# A Nanobody on MEMO1: Which Changes Help?

How does a binder grip a surface that mixes greasy patches, charges of both signs and loops with exposed backbone? Bulk suits the first, opposite charge the second, hydrogen bonds the third. This site on the human protein MEMO1 has all of them side by side, and the binder is a nanobody. The structures and the outcomes here are computed predictions; no experiment backs them.

Target, MEMO1: MQRFSKFLLLPCSYPIKIVPILVGGLSSENEAMYGKLLAKYMDDPRNFFSVSSDFCHWGFRFNYMHYDKIHGPVHKSIEALDRMGMDIIQTGDPDSFKCYLDQFGNTICGRHPISVFLHMLRTCSTNISIGFVRYEQSSQCKTTKDSSVSYASAVAKVDGGKMRHVAS

Starting nanobody: QVQLVESGGGLVRTGGSLRLSCAASGSFIRGRFRKWYRQAPGLQREWIATIGFEDLNEYASSVEGRFTGSRENEETVYLYLNNLEPEDTAVYYCEVFSNYYDRTYWGQGTQVTVSS

A model of the two together, with the target as the first chain:
């Protein structure tokens, strides 16, 4: 089964091309390899990247019901799990993301394209930041009879402030 | 790579009990439910139990009340087979779906034979 994510350049006042990248199922080794091969496109300052993905698919029908009771209701636990993944993705570290997926098994549909993207960041020479801009759940799960799908979107762009941090 | 190994099968008399074990190894299977199936000679493989976490289990009607699942940890689950009948004679299989690989993995099965 293939998983898809989009990388989309947002509109601006100059000519823009959209390059749809179709990412199928990949081994961890292939994620790193494609990340290295694609990294040069990250070094072009004219590129923006927009990433959307389904996050946790929660419920008995999805065979996945992670629940850490410290967060109170189920939907809060789902959100905490998803935000942990989002925080890790924002660090830019593909190894931490792989460990998170191994440790928690979160049912993130865009896991392979996200991993490829993180490997691109590792290889490219440009300082690029990732920011999640949206998170929501299809419903608020409260009991084991409920189910939900989480959604999140991120934007990645070139950081302009790296030189100032070094000079401090 | 994911591997599953079932054990605990054997020959028992009608009314007897067995404990089946399923040990999983490999990456990207944590948090996933474990499933038990069985296949009697000449029949299709049939689902009999789903073993979740925290007593979140589901059973096929044919075994409900007689079979009970439990989980030791992320790797190992059990299926307790009680009040066995000759119709329970089958090869019992353990199954897990890896979300990361989008792939179902099966063990090689363990034979349960119930004599009258």

Numbering is sequential along each chain, not an antibody scheme. In the starting model, CDR1 lies along the target's F60–M65 stretch and its K98–Q103 helix, CDR2 reaches F60, M65 and K69, and CDR3 sits near E31, N106, T107 and R111. Each variant below changes the best design so far.

## G31T + F33L + N99E + D102T

In CDR1, G31 only grazes the target's N63 and Y64, while F33 packs against F60, N63 and M65. In CDR3, the N99 side chain hydrogen-bonds to the backbone of N106, and D102 rests on M1. Would these four changes together be considered affinity-maturing?

Result: No, the prediction is a large loss of affinity. The model finds no dependable placement, so there are no new contacts to read. F33L gives up an aromatic ring, which may contribute, but the four changes can't be separated. The starting design stands.

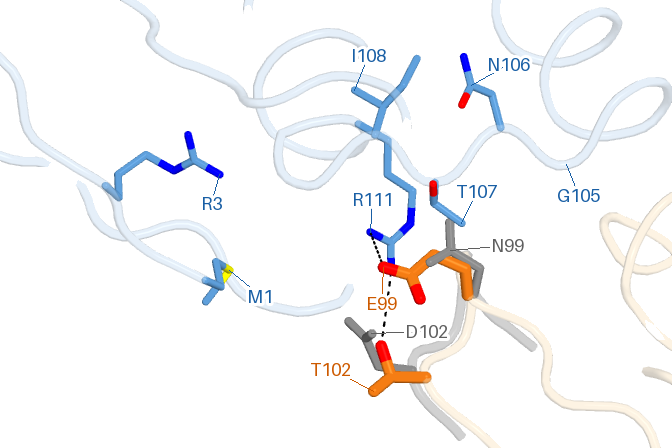
N99E and D102T in close-up, old side chains gray, new ones orange, and target residues including M1, N106, T107 and R111 blue. These views use one predicted model apiece and draw its polar contacts as dashes; some don't hold up in repeat predictions, and the text doesn't count them.

## N99Y

N99 touches T107, its side chain bonds to the backbone of N106, and its own backbone bonds to R111. Is the N99Y variant predicted to bind the target more strongly?

Result: Yes, it is predicted to bind more strongly, and it becomes the best design so far. The Y99 side chain now hydrogen-bonds to the backbone of T107 and packs against T107, I108, C109 and R111; the backbone bond to R111 remains. The likely reason is size: a large aromatic side chain covers more of this loop than asparagine can.

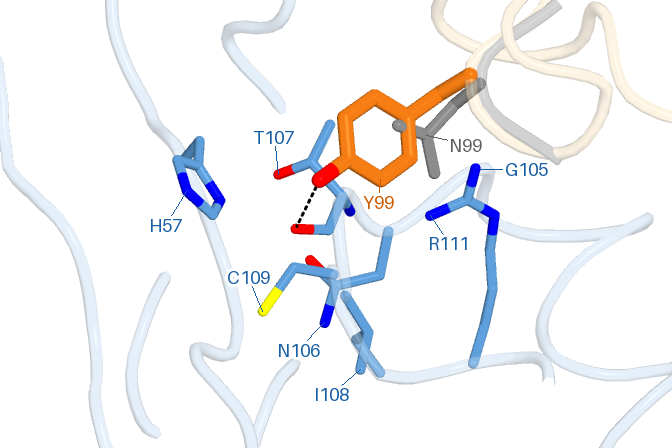
N99Y in close-up, with target residues including N106, T107, I108 and R111.

## R32L + F33G + N57T + Y99N

The R32 side chain bonds to the backbone of the target's F62 and packs on N63. F33 fills the space by F60, N63 and M65, N57 has no lasting contact, and Y99 covers the T107 loop. Would you keep this variant or drop it?

Result: Drop it; predicted binding suffers badly, and the model can't place the binder with confidence. R32L and F33G remove a charged group and a large ring at once, a plausible cause, though the combination can't show which change matters most.

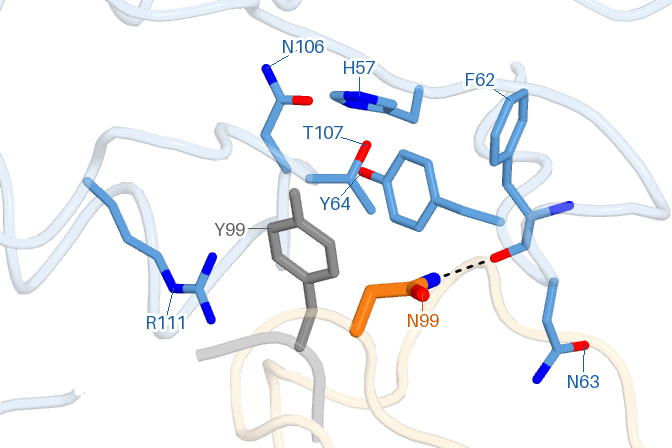
Y99N in close-up, with target residues including N63, T107 and R111.

## R103Y

R103, late in CDR3, has no steady contact with the target. Would R103Y be considered an affinity-maturing change?

Result: No, it is predicted to erode affinity severely, and the binding pose becomes unreliable. The contacts don't explain this, since the arginine had none to lose. The previous best is kept.

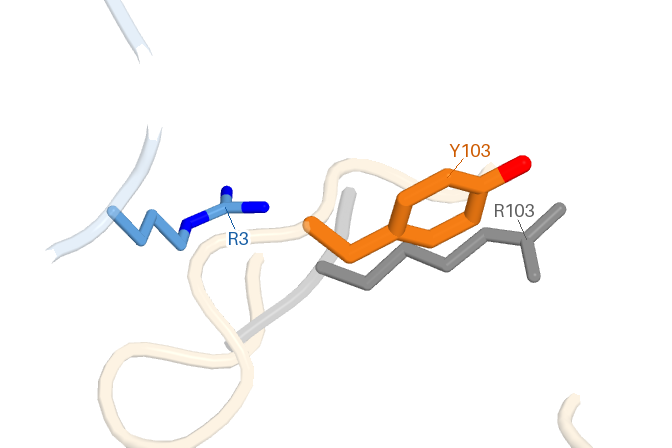
R103Y in close-up, laid onto the earlier design's pose, with the target's R3.

## F28Y + G31H + F97Y + D102E

F28 packs against K98, L101 and D102 of the target, and its backbone bonds to D102. G31 adds little, F97 touches nothing steadily, and the binder's D102 only brushes R111. Is this variant predicted to bind more strongly?

Result: Yes, stronger binding is predicted, and this becomes the best design so far. Y28 keeps L101, D102 and the backbone bond but loses K98. H31 packs on Y64, H66 and F104, and its side chain bonds to the backbone of Q103. E102 forms a salt bridge with R111, while Y97 still makes no steady contact. The new contacts at 31 and 102 probably help, but the credit can't be divided among the four.

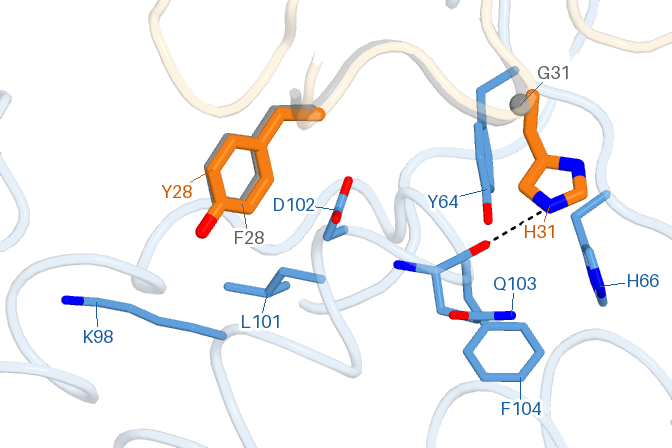
F28Y and G31H in close-up, with target residues including Y64, H66, L101, D102 and F104.

## R30H

The R30 side chain packs on the target's Q103 and bonds to its backbone. Would you keep the R30H variant or drop it?

Result: Drop it; binding is predicted to weaken. H30 bonds to the backbone of D102 instead. Its neighbors shift too: H31 loses its bond to Q103, and R32 trades F62 and N63 for the backbone of G105. Histidine is shorter than arginine, which may be why the local network rearranges.

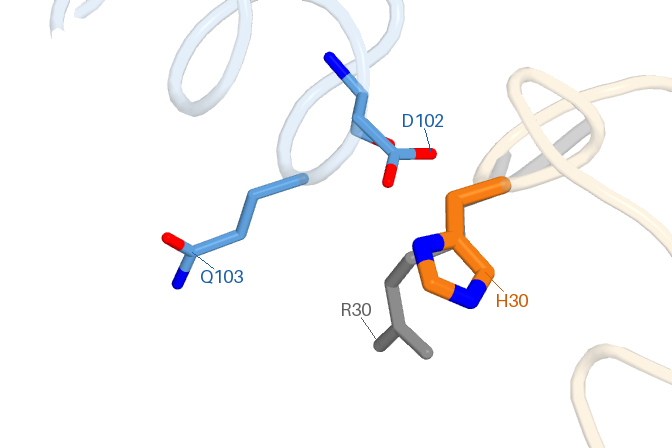
R30H in close-up, with the target's D102 and Q103.

## Y100L

Y100, in CDR3, packs against L101, R111 and H112. Its side chain hydrogen-bonds to the target's E31, and its backbone bonds to R111 and H112. Would Y100L be considered an affinity-maturing change?

Result: No, a large loss of affinity is predicted, with no trustworthy pose left. Leucine is greasy enough for L101 but has no hydroxyl to pair with E31, a likely part of the cost.

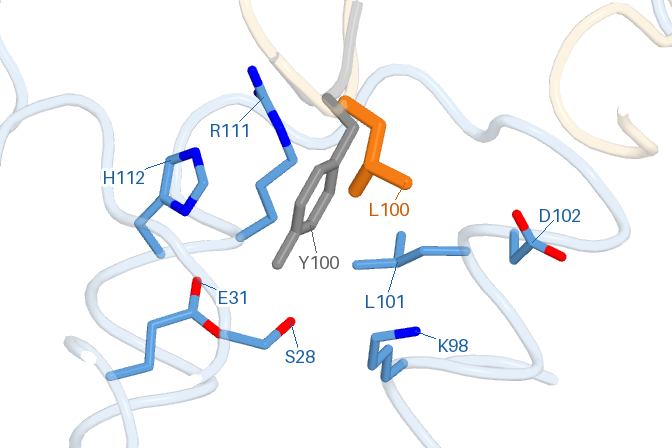
Y100L in close-up, with target residues including E31, L101, R111 and H112.

## F33P

F33 packs against the target's F60, N63 and M65. Is the F33P variant predicted to bind more strongly?

Result: No, it is predicted to bind much more weakly. P33 still touches N63 but loses F60 and M65. Nearby, the R32 side chain moves from the backbone of F62 to that of N63, and H31 loses H66. Proline is probably too small to cover what phenylalanine did.

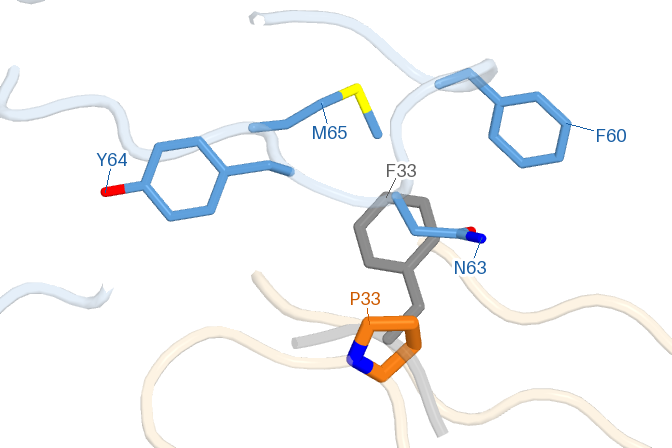
F33P in close-up, with the target's F60, N63, Y64 and M65.

## R32L

This change now stands alone. The R32 side chain bonds to the backbone of F62 and packs on N63. Would you keep the R32L variant or drop it?

Result: Drop it; predicted binding falls sharply. L32 makes no steady contact, and H31 no longer packs on H66. A leucine side chain can't form hydrogen bonds, so the exposed backbone at F62 likely goes unanswered.

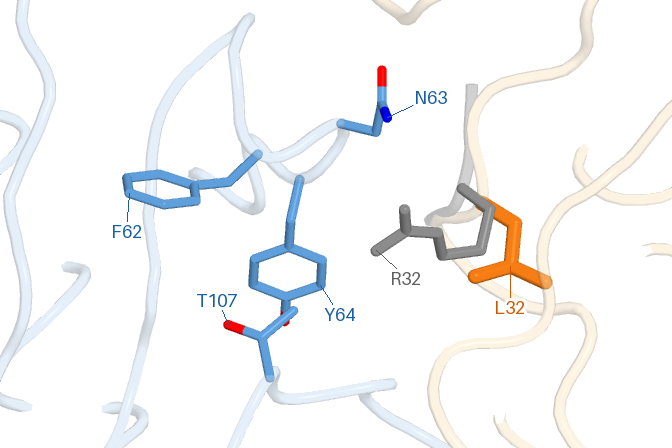
R32L in close-up, with target residues including F62, N63 and Y64.

## Y99N

This change also returns by itself. The Y99 side chain bonds to the backbone of T107 and packs on T107, I108 and R111. Would Y99N be considered affinity-maturing in the present design?

Result: No, it is predicted to erode affinity, though less drastically than R32L. N99 keeps T107 and the backbone bond to R111, but loses the side-chain bond and the packing on I108 and R111. E102 now also packs on R111, without making up the difference. The smaller side chain probably leaves the loop less covered.

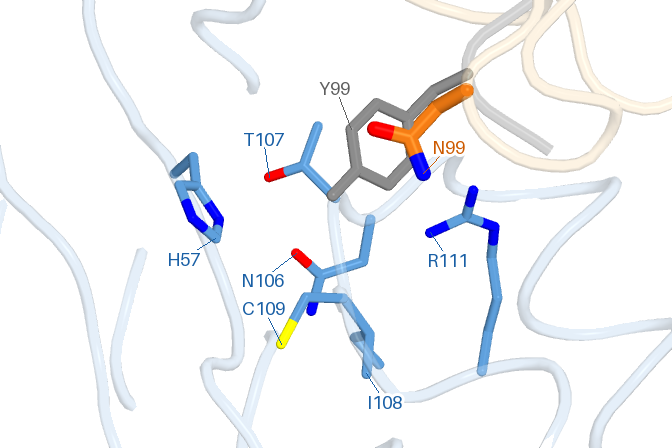
Y99N in close-up, with target residues including T107, I108 and R111.

## Y100W

Y100 still pairs with E31 and packs on L101, R111 and H112. Is the Y100W variant, which keeps an aromatic ring, predicted to bind more strongly?

Result: No, much weaker binding is predicted, and no dependable pose emerges. Tryptophan is bulkier and lacks tyrosine's hydroxyl, so an aromatic ring alone doesn't seem to be enough here.

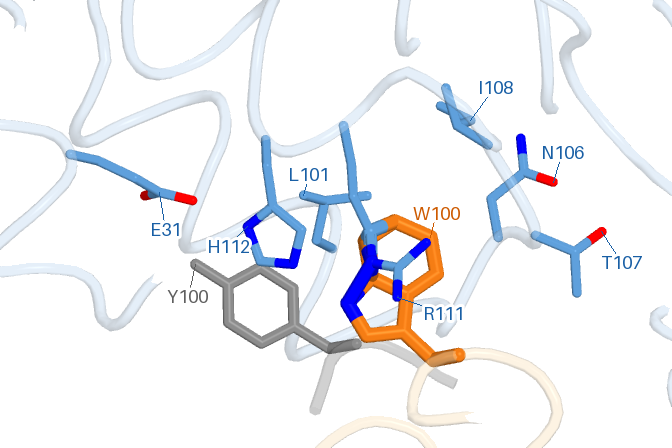
Y100W in close-up, with target residues including E31, L101, R111 and H112.

## E58S

E58, in CDR2, packs on the target's F60. Would you keep the E58S variant or drop it?

Result: Either way; predicted binding doesn't shift noticeably, so the current best is retained. S58 still packs on F60. The glutamate's charge has no partner in the model, which may be why losing it costs so little.

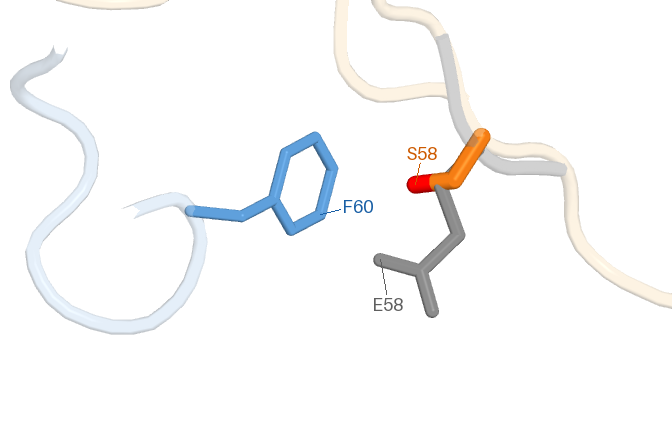
E58S in close-up, with the target's F60.

## Y28K

Y28 packs on L101 and D102, and its backbone bonds to D102. Would Y28K be considered an affinity-maturing change?

Result: No, a severe loss of affinity is predicted, and the pose can't be trusted. Lysine might have been expected to suit the acidic D102, but it lacks the aromatic ring that both F28 and Y28 set against L101, a possible cause.

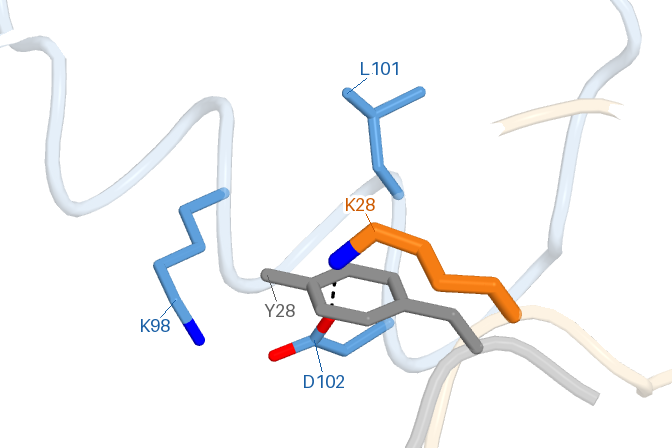
Y28K in close-up, with the target's K98, L101 and D102.

## H31L

H31 packs on Y64, H66 and F104, and its side chain bonds to the backbone of Q103. Is the H31L variant predicted to bind more strongly?

Result: No, it is predicted to bind more weakly. L31 keeps H66 and F104 but loses Y64 and the hydrogen bond. Leucine can supply the grease but not the polar contact, which probably accounts for the loss.

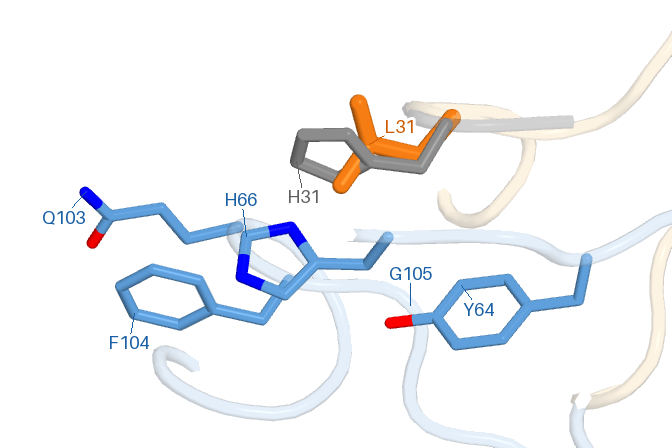
H31L in close-up, with target residues including Y64, H66, Q103 and F104.

## S27D + R30L + F33Y + L56N

S27 just grazes the target's D102. R30 holds Q103, F33 packs on F60, N63 and M65, and L56 packs on F60, M65 and T144. Would you keep this variant or drop it?

Result: Drop it; predicted binding collapses, along with confidence in the pose. S27D places a negative charge near the acidic D102, one possible penalty, but nothing here isolates any of the four.

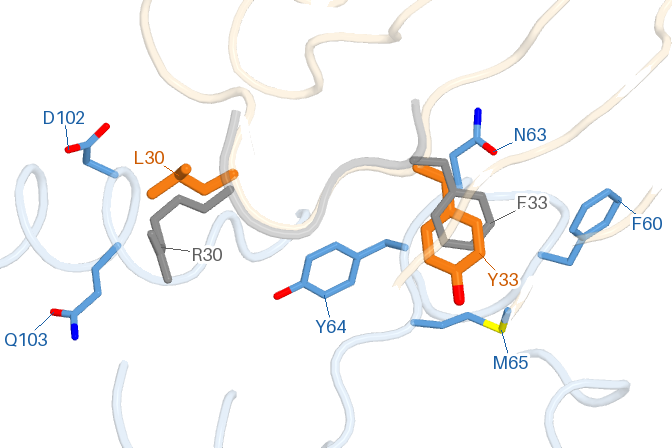
F33Y and R30L in close-up, with target residues including F60, N63, M65 and Q103.

## R32K + L56T + Y100R + E102K

R32 bonds to the backbone of F62, L56 packs on F60, M65 and T144, Y100 pairs with E31, and E102 forms a salt bridge with R111. Would these changes together be considered affinity-maturing?

Result: No, a large loss of affinity is predicted, and no reliable pose remains. E102K sets a positive charge where a negative one faced R111, a likely contributor, though the four changes remain entangled.

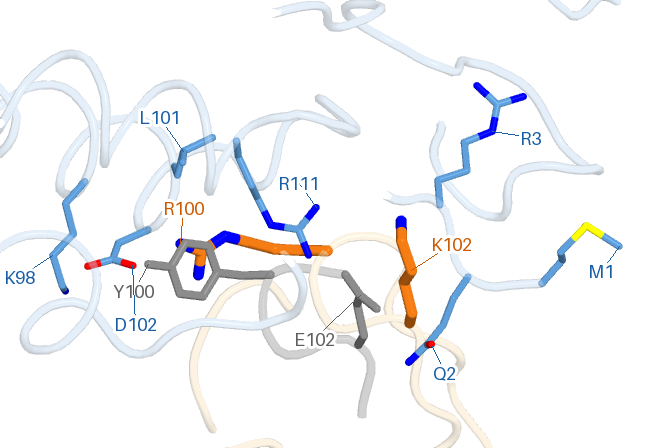
Y100R and E102K in close-up, with target residues including K98, L101, D102 and R111.

## The Best Design

The best design overall is the F28Y + G31H + F97Y + D102E variant, built on N99Y. It is predicted to bind far better than the starting nanobody, with moderate confidence in the modelled interface.

Final nanobody: QVQLVESGGGLVRTGGSLRLSCAASGSYIRHRFRKWYRQAPGLQREWIATIGFEDLNEYASSVEGRFTGSRENEETVYLYLNNLEPEDTAVYYCEVYSYYYERTYWGQGTQVTVSS

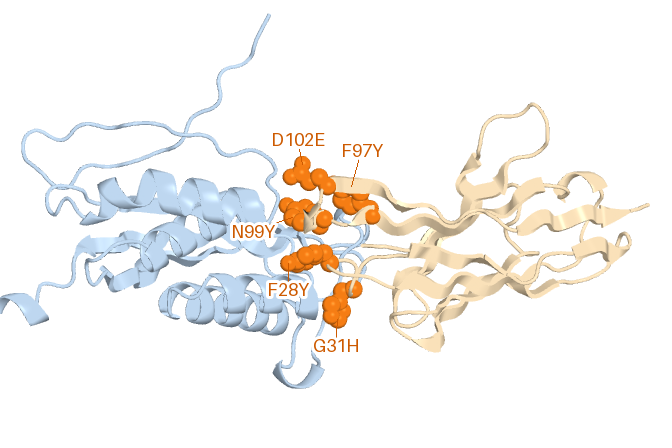
The whole final complex, target pale blue and binder pale orange, with the side chains that differ from the start as orange spheres.

## What This Target Wants from a Binder

The predictions favor tyrosine at 100, beside E31 and L101: leucine and tryptophan each fail badly alone. They favor arginine at 32, for the backbone of F62, and phenylalanine at 33, against F60 and M65; leucine at 32 and proline at 33 are both very costly.

Tyrosine at 99 covers the T107 loop better than asparagine. Position 28 seems to want an aromatic residue, since lysine fails there. Position 31 favors histidine, which combines packing with a hydrogen bond, and position 30 favors arginine over histidine.

An acidic residue at 102 makes sense opposite R111, but it was only ever changed in company, so that lesson is tentative. So is the case for leucine at 56. Position 58 tolerates serine. R103 is best left alone, for reasons the contacts don't reveal.

Avoid shrinking the aromatic residues at 33 and 99, or giving up the side-chain hydrogen bonds at 31, 32 and 100. Be wary, too, of placing positive charge near R111.